Scientist: What is the target?

Colleague: A bacterial 3-hydroxylacyl-ACP dehydratase, an enzyme of the kind used in fatty acid synthesis. The site is an exposed strand edge, a neighbouring helix and the surrounding loops.

Scientist: Here is the target sequence: MPSQVLSLKRPVAELIPHRGSMHLVDNILWFETDRIRGEVSAIIREGGPYFGRLGFESHWLIELSAQASAAIYRMARHSPGDAPSNGYLISVRQFEMPSAREIVPGDELIIAIEFEMESTPLGQSRCEVTLEGEIVGRGELTFLLEA

And the starting 94-residue minibinder: ERKITENDDDVTIKIEIDGDPNLDPNGPLTIDVDLEIDEDGNIIADITITRKGKSLTFKVTVPAANSVIYSPDGVSAFTQVLTKVFRVLRKFFR

Backbone model:
């Protein structure tokens, strides 16, 4: 089956159930259905929930990666007319945050997602988060997927 | 090598900590998490945070009555657990 690379800027809100202050990723930049992979953009908002007293709290990169994973998965597997459904994050493996770079409001994160295994009810995604080409987070997420 | 049991002031949860609490959570880190639900619906999270070859292990139990985590919109559930873990870590790092 040939892979299809689609370049689009589609609002993630149409694809995942998160709303309000917990809707943290913005657009799918591109995706492939064959390998279930793509990139998602997230603009860091002033006053966003990921800020604590000492600035951006890097464990929020896991949440951003999870939302991006859900968006790419649904885009690749979405049936027309279906309501958004959830996968539940059940493990995080080797999520590295190798950069001490400060993430500030206005920064645009690019979240690269590739699902390495889809074996219902499990989905396993590899994630890489970059800021201006520098890796700020990467790891592997395992989801329990709704059928 | 310390074992500390913590209760979160917003929710009754049990946090057991093993390792050096002086680990700086704002520098380069590696995080590993395993989450399961026990027979009573409680969430059991095993969290290992590693920095410069040193690690700190958290065992977090969230009672089912206090869990928001497995709702249909619950992708953020890990983030809520992790935020509580980092809040505890920052109390001891300071």
């Amino acid at each position: 089956m040939p892979s299809q690379v689609l370049s689009l800027k589609r609002p993630v809100a149409e694809l995942i159930p998160h709303r309000g202050s917990m809707h943290l990723v913005d657009n799918i930049l591109w995706f492939e259905t064959d390998r279930i992979r793509g990139e998602v953009s997230a603009i860091i908002r002033e006053g966003g929930p990921y800020f604590g007293r000492l600035g951006f709290e890097s464990h929020w990169l896991i949440e951003l990666s999870a939302q991006a994973s859900a968006a790419i998965y649904r885009m690749a597997r979405h049936s027309p007319g279906d309501a958004p459904s959830n996968g539940y994050l059940i493990s995080v493996r080797q999520f590295e945050m190798p950069s001490a770079r400060e993430i500030v409001p206005g920064d645009e994160l690019i979240i690269a997602i590739e699902f390495e295994m889809e074996s219902t009810p499990l989905g396993q995604s590899r994630c890489e988060v970059t800021l201006e080409g520098e890796i700020v987070g990467r790891g592997e997420l395992t989801f329990l997927l709704e059928a | 090598e310390r074992k500390i049991t913590e209760n979160d002031d917003d929710v009754t949860i049990k946090i057991e900590i093993d390792g050096d609490p002086n680990l700086d959570p704002n520098g380069p880190l590696t995080i590993d998490v395993d989450l399961e639900i026990d027979e009573d619906g409680n969430i059991i999270a095993d969290i290992t945070i590693t920095r410069k070859g040193k690690s700190l292990t958290f065992k977090v139990t969230v009672p089912a009555a206090n869990s928001v985590i497995y709702s249909p919109d619950g992708v953020s559930a890990f983030t809520q657990v992790l935020t509580k873990v980092f809040r505890v870590l920052r109390k001891f790092f300071r």

How do they meet?

Colleague: The binder's third strand, L29 to L35, pairs through backbone hydrogen bonds with the target's I90 to M97. The binder's helix lies against the target's L89, H59, W60 and E63, and reaches its E57. All structures and binding changes here are computed, not measured in the lab.

Scientist: The first step is I69F, in a binder loop. What happens?

Colleague: The modelled interface is about unchanged, so the starting design stays. I69 only grazes the target's Y88, and the aromatic ring finds no lasting partner.

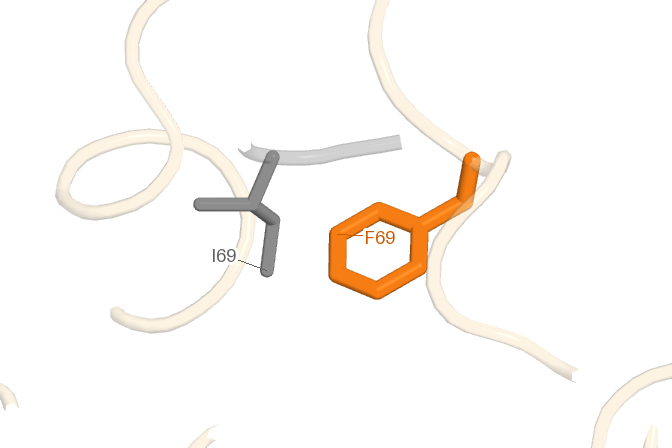
I69F, with the old binder overlaid on the new pose and no target residue near enough to draw; close-ups show old side chains gray, new ones orange and target residues blue. These views use one predicted model apiece and draw its polar contacts as dashes; some don't hold up in repeat predictions, and the text doesn't count them.

Scientist: And I69A?

Colleague: It is predicted to be harmless, without gain, and is not kept. The pose shifts and the binder's V75 meets the target's W60. With larger and smaller replacements both tolerated, position 69 seems to contribute little.

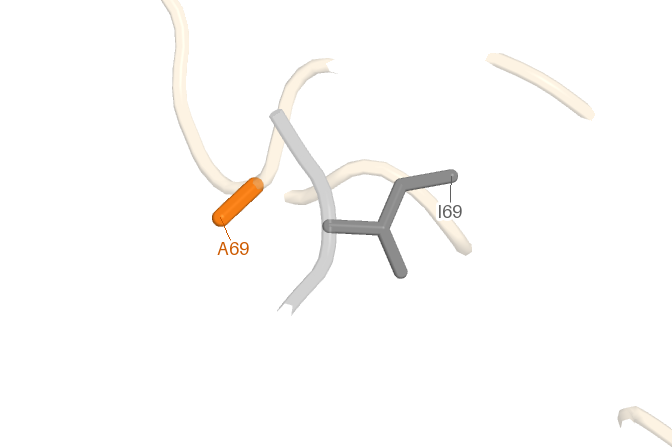
I69A, with no target residue near enough to draw.

Scientist: What about P28F/L82R?

Colleague: The modelled interface deteriorates sharply, leaving no reliable placement for the binder. Loop residue P28 originally rests on the target's P98, and helix residue L82 on its H59. Burying arginine's charge could be costly, as could losing proline's rigidity; the pair doesn't separate these.

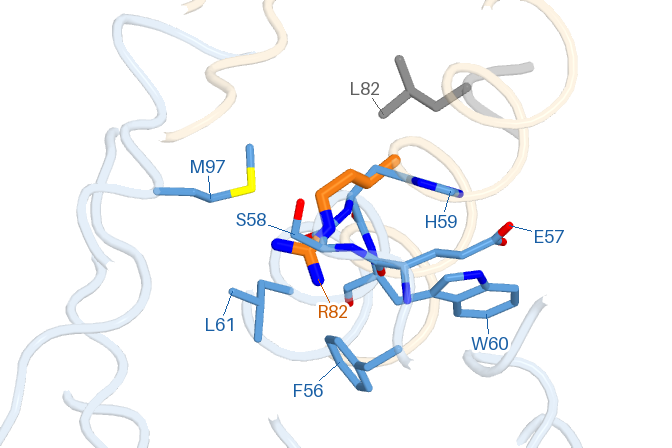
L82R, overlaid on the earlier pose, near target residues E57, H59, W60 and M97.

Scientist: Next comes L23I/E36Y, in a loop and the third strand.

Colleague: That is predicted to improve binding and becomes the best design so far. Neither position steadily touches the target before or after, so contacts don't explain the gain, and neither edit can be credited alone.

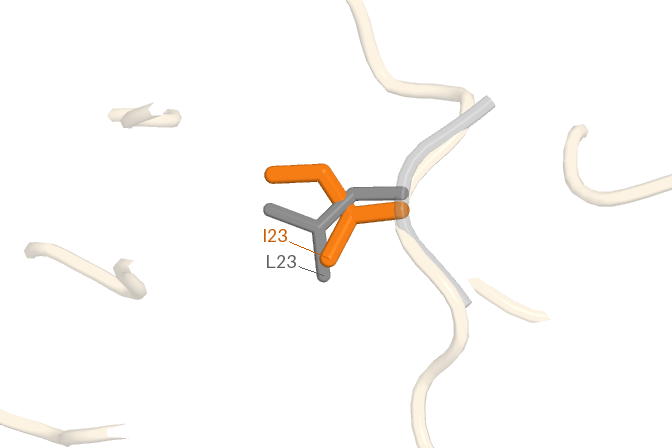
L23I, with no target residue near enough to draw.

Scientist: On that background, what does T30A do?

Colleague: It is expected to give a weaker binder. T30, on the pairing strand, lies against the target's Q94 and E96, whereas alanine just brushes F95 and E96. The binder's I31 gains a backbone hydrogen bond to Q94, apparently too little compensation. Threonine's branched side chain also suits strands better.

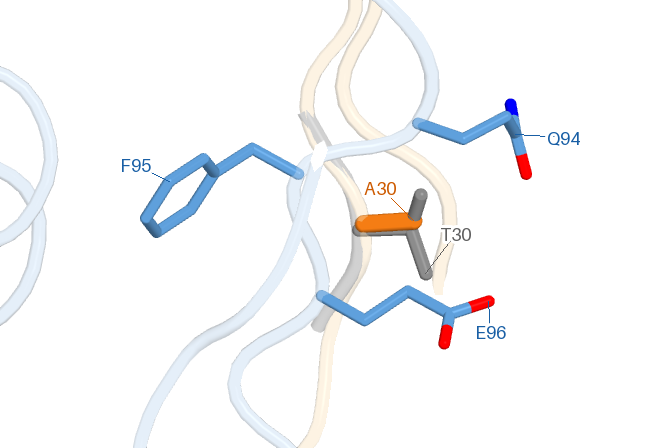
T30A beside target residues Q94, F95 and E96.

Scientist: And F86K, in the helix?

Colleague: It is predicted to be very harmful, with no dependable bound pose. F86 sits against the target's H59. A flexible, charged lysine probably cannot replace the broad, flat surface that phenylalanine offers the histidine ring.

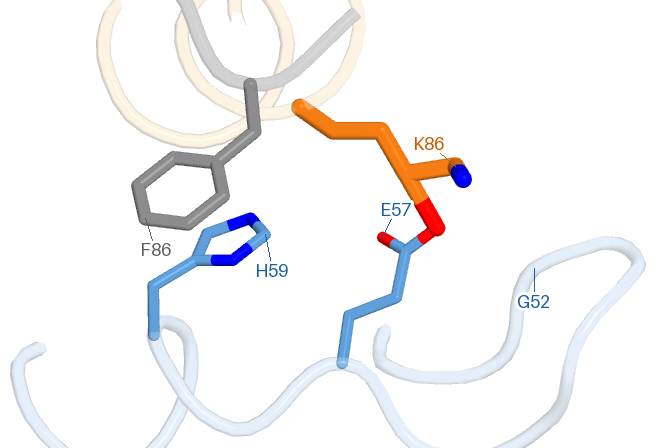
F86K with target residues G52, E57 and H59.

Scientist: How does F78R/R90L fare?

Colleague: The modelled interface deteriorates severely, and the binder's position becomes uncertain. F78 contacts the target's L89 and V92, while R90 forms a salt bridge with its E57. The pair puts charge on a hydrophobic patch and removes it from beside an acid. Either could be responsible.

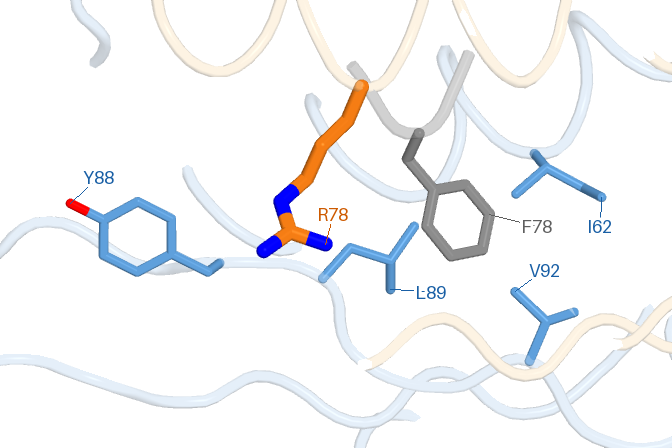
F78R, overlaid on the earlier pose, near target residues I62, Y88, L89 and V92.

Scientist: Back on the strand, what about L29H?

Colleague: It is predicted to impair binding. Histidine keeps leucine's backbone hydrogen bond to the target's M97, adds side-chain contact there and hydrogen bonds to its S58. But the pose shifts, so the ring may be accommodated at the expense of the wider fit.

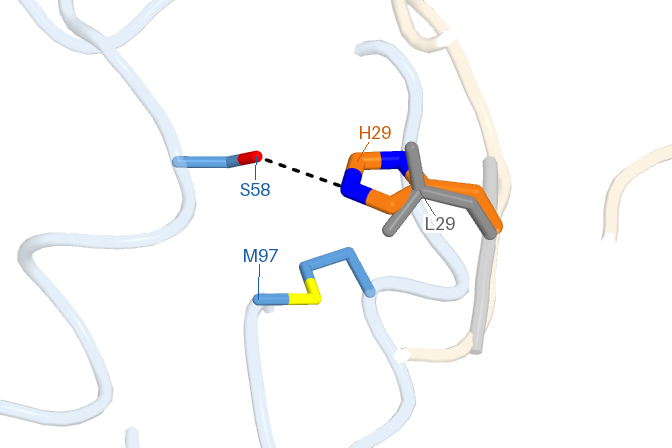
L29H beside target residues S58 and M97.

Scientist: And I31F/R90S?

Colleague: This is expected to be a much weaker binder. I31 nestles against the target's I62 and M97 and pairs its backbone with F95. Phenylalanine retains these, also reaching H59 and the Q94 backbone, while serine loses the salt bridge to E57. That loss is a plausible cause, though the bulkier ring may contribute.

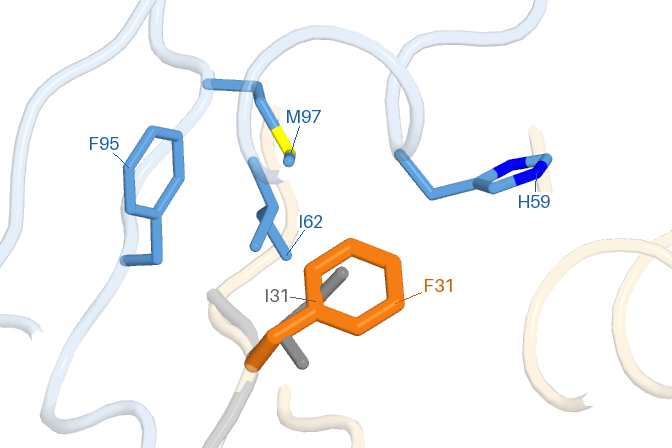
I31F among target residues H59, I62, F95 and M97.

Scientist: What does the loop edit G74D do?

Colleague: Predicted binding hardly changes, so it is not kept. Glycine lightly touches the target's H18, M22 and E63, and aspartate only H18 and M22. This edge of the site appears to have room for a small charged group.

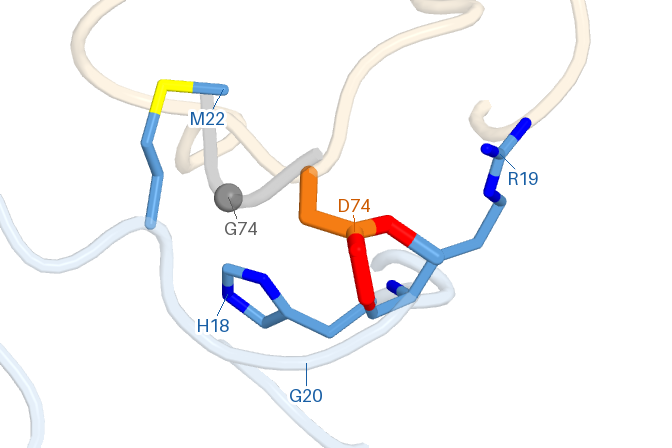
G74D, with the old binder overlaid on the new pose, near target residues H18, R19 and M22.

Scientist: How about R90K?

Colleague: The modelled interface deteriorates. Lysine still forms the salt bridge with the target's E57, but the pose moves. Positive charge alone seems insufficient: arginine's longer reach and flat hydrogen-bonding tip may hold the helix in a better position.

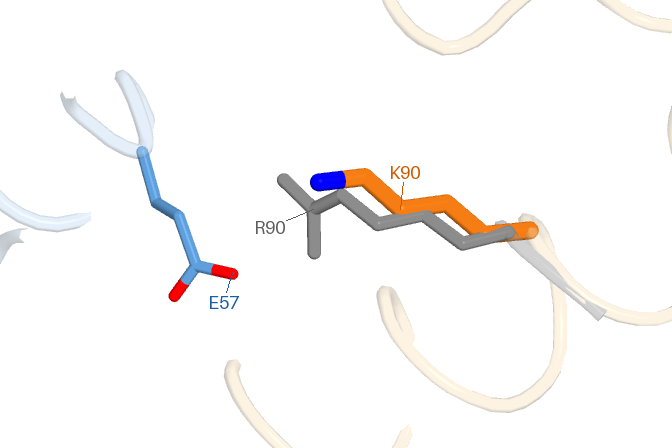
R90K beside target residue E57.

Scientist: Then G27E/D73N, both in loops?

Colleague: Together they are predicted to be harmful. Position 27 loses its faint contact with the target's M97, and asparagine at 73 only skims the M22 that aspartate lay against. Both loops seem to engage less, but the blame cannot be divided.

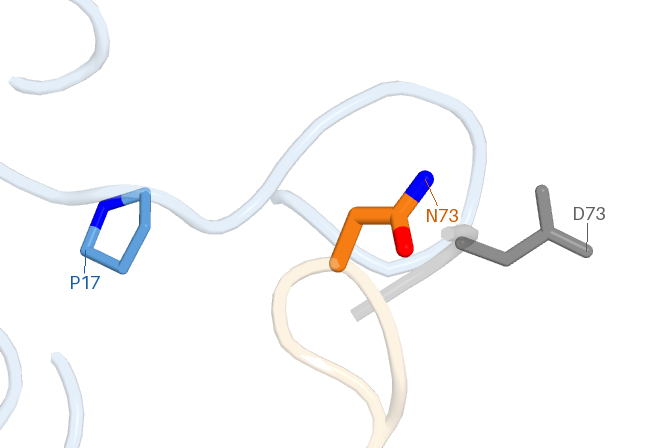
D73N, with the old binder overlaid on the new pose, near target residue P17.

Scientist: What about L29Y/G74R?

Colleague: That pair is predicted to impair binding. Tyrosine keeps the backbone bond to the target's M97 and leans on that residue, while arginine only brushes its H18 and M22. The binder's Y70 and P72 gain contacts with H18 and P17, respectively, so lost contacts offer little explanation. As with histidine, a ring at 29 may fit poorly, but G74R could also matter.

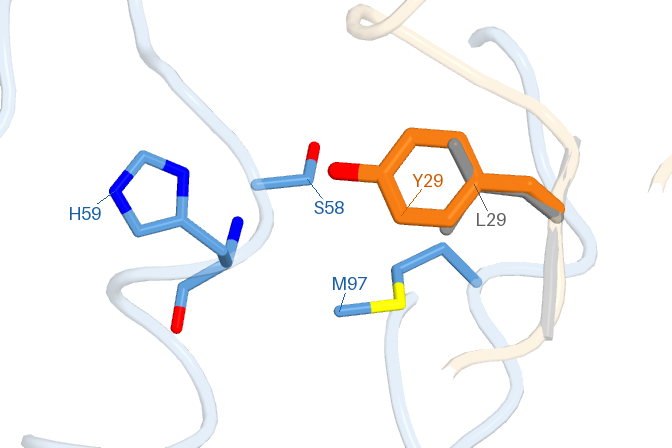
L29Y near target residues S58, H59 and M97.

Scientist: What happens with F78I?

Colleague: The modelled interface improves greatly, making this the best design so far. Phenylalanine touched the target's L89 and V92; isoleucine fits along L89, I90, S91 and V92. The binder's D34 now hydrogen bonds to S91, and its S76 contacts L89 and bonds to E63 through the backbone. A smaller hydrophobic side chain probably lets the binder settle more snugly.

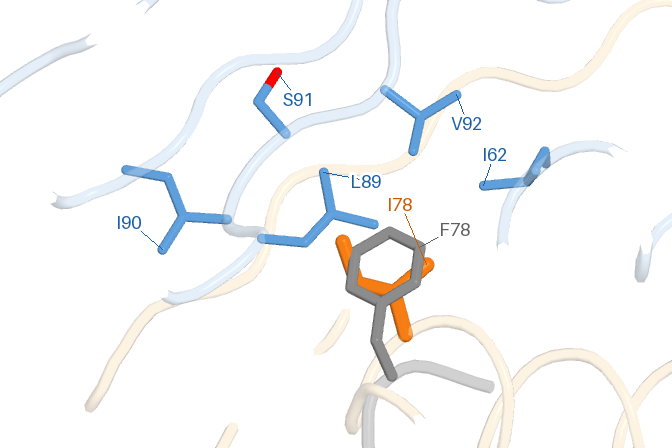
F78I with target residues I62, L89, I90, S91 and V92.

Scientist: Building on that, what does V11N do?

Colleague: It is predicted to be harmless but no help, and is dropped. Neither side chain at this loop position makes lasting contact with the target.

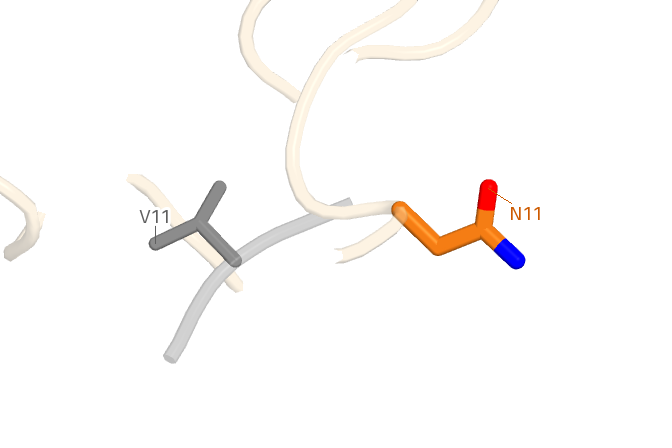
V11N, with the old binder overlaid on the new pose and no target residue near enough to draw.

Scientist: And V75I, in the loop before the helix?

Colleague: The modelled interface holds level, so valine stays. Both residues sit against the target's M22, W60 and E63. The extra carbon apparently fits without adding anything useful.

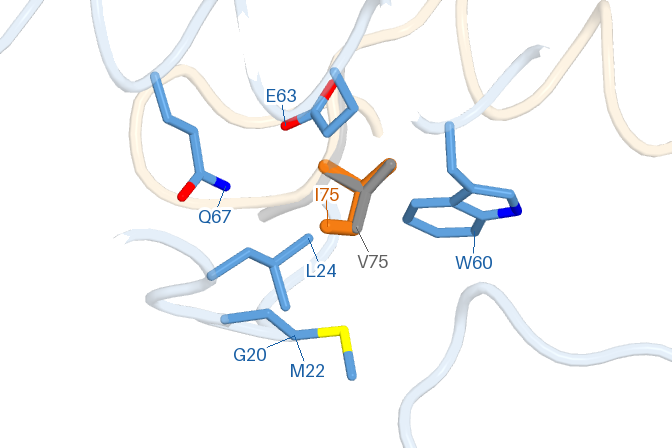
V75I, with the old binder overlaid on the new pose, among target residues M22, W60 and E63.

Scientist: How does T83S fare?

Colleague: Binding is expected to be much the same, and threonine is retained. Serine preserves the hydrogen bond from the binder's helix to the target's H59, suggesting that the methyl group is dispensable.

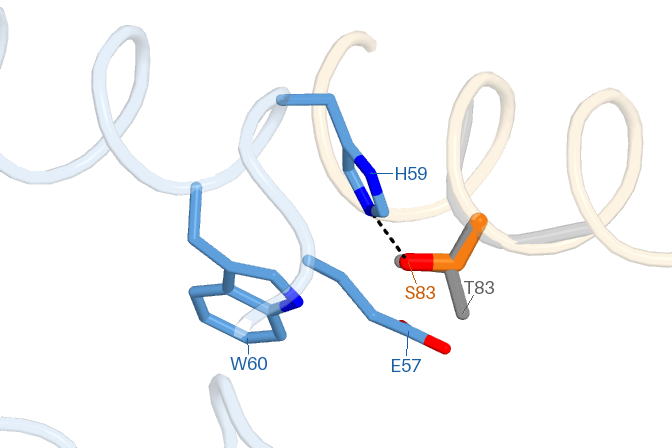
T83S near target residues E57, H59 and W60.

Scientist: And L29I?

Colleague: It is predicted to be neutral, so leucine stays. Isoleucine maintains the backbone bond to the target's M97 and adds side-chain contact. This position seems to accept an aliphatic swap more readily than a ring.

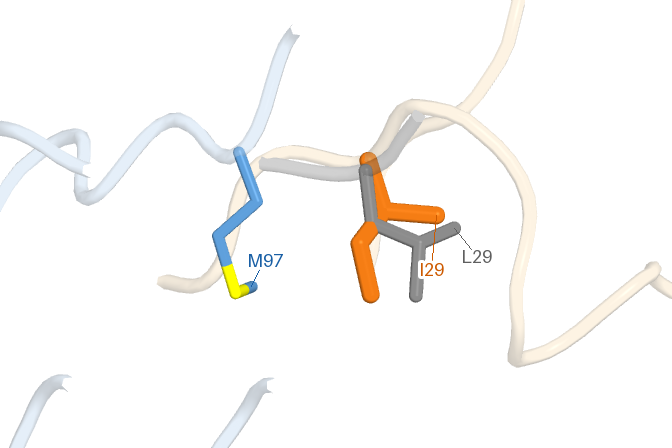
L29I beside target residue M97.

Scientist: Which design is best overall?

Colleague: The one carrying L23I/E36Y/F78I. Its interface is confidently modelled, and it is expected to be a much stronger binder than the start. Its sequence is: ERKITENDDDVTIKIEIDGDPNIDPNGPLTIDVDLYIDEDGNIIADITITRKGKSLTFKVTVPAANSVIYSPDGVSAITQVLTKVFRVLRKFFR

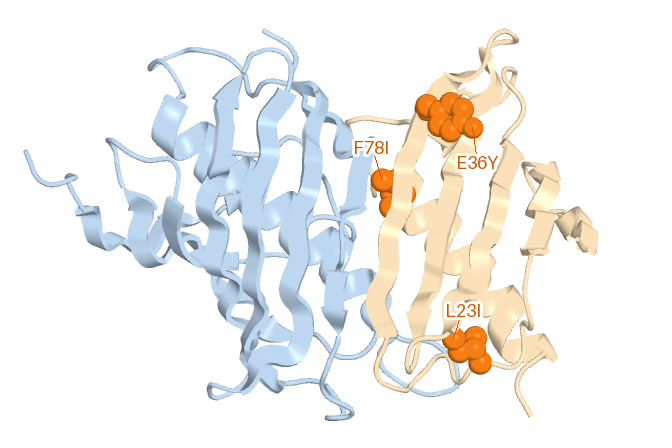
The final complex, with the target pale blue, the binder pale orange and side chains that differ from the start as orange spheres.

Scientist: So what does this target want from a binder?

Colleague: The predictions favor a strand paired along the target's I90 to M97, with an aliphatic residue at binder position 29, threonine over alanine at 30, I31 against the target's I62 and M97, and D34 meeting its S91 and R93.

On the binder's helix, they favor a compact hydrophobic side chain at 78, isoleucine over phenylalanine, against the target's L89 to V92. L82, F86 and a hydroxyl at 83 surround the target's H59, and arginine at 90 pairs with its E57. The binder's S76 and T79 hydrogen bond to the target's E63, with valine or isoleucine at 75 beside its M22 and W60.

They argue against lysine at 86, replacing R90 and histidine at 29. From paired edits only, they also caution against arginine at 78 or 82 and tyrosine at 29. Extra contacts alone do not guarantee a better predicted interface.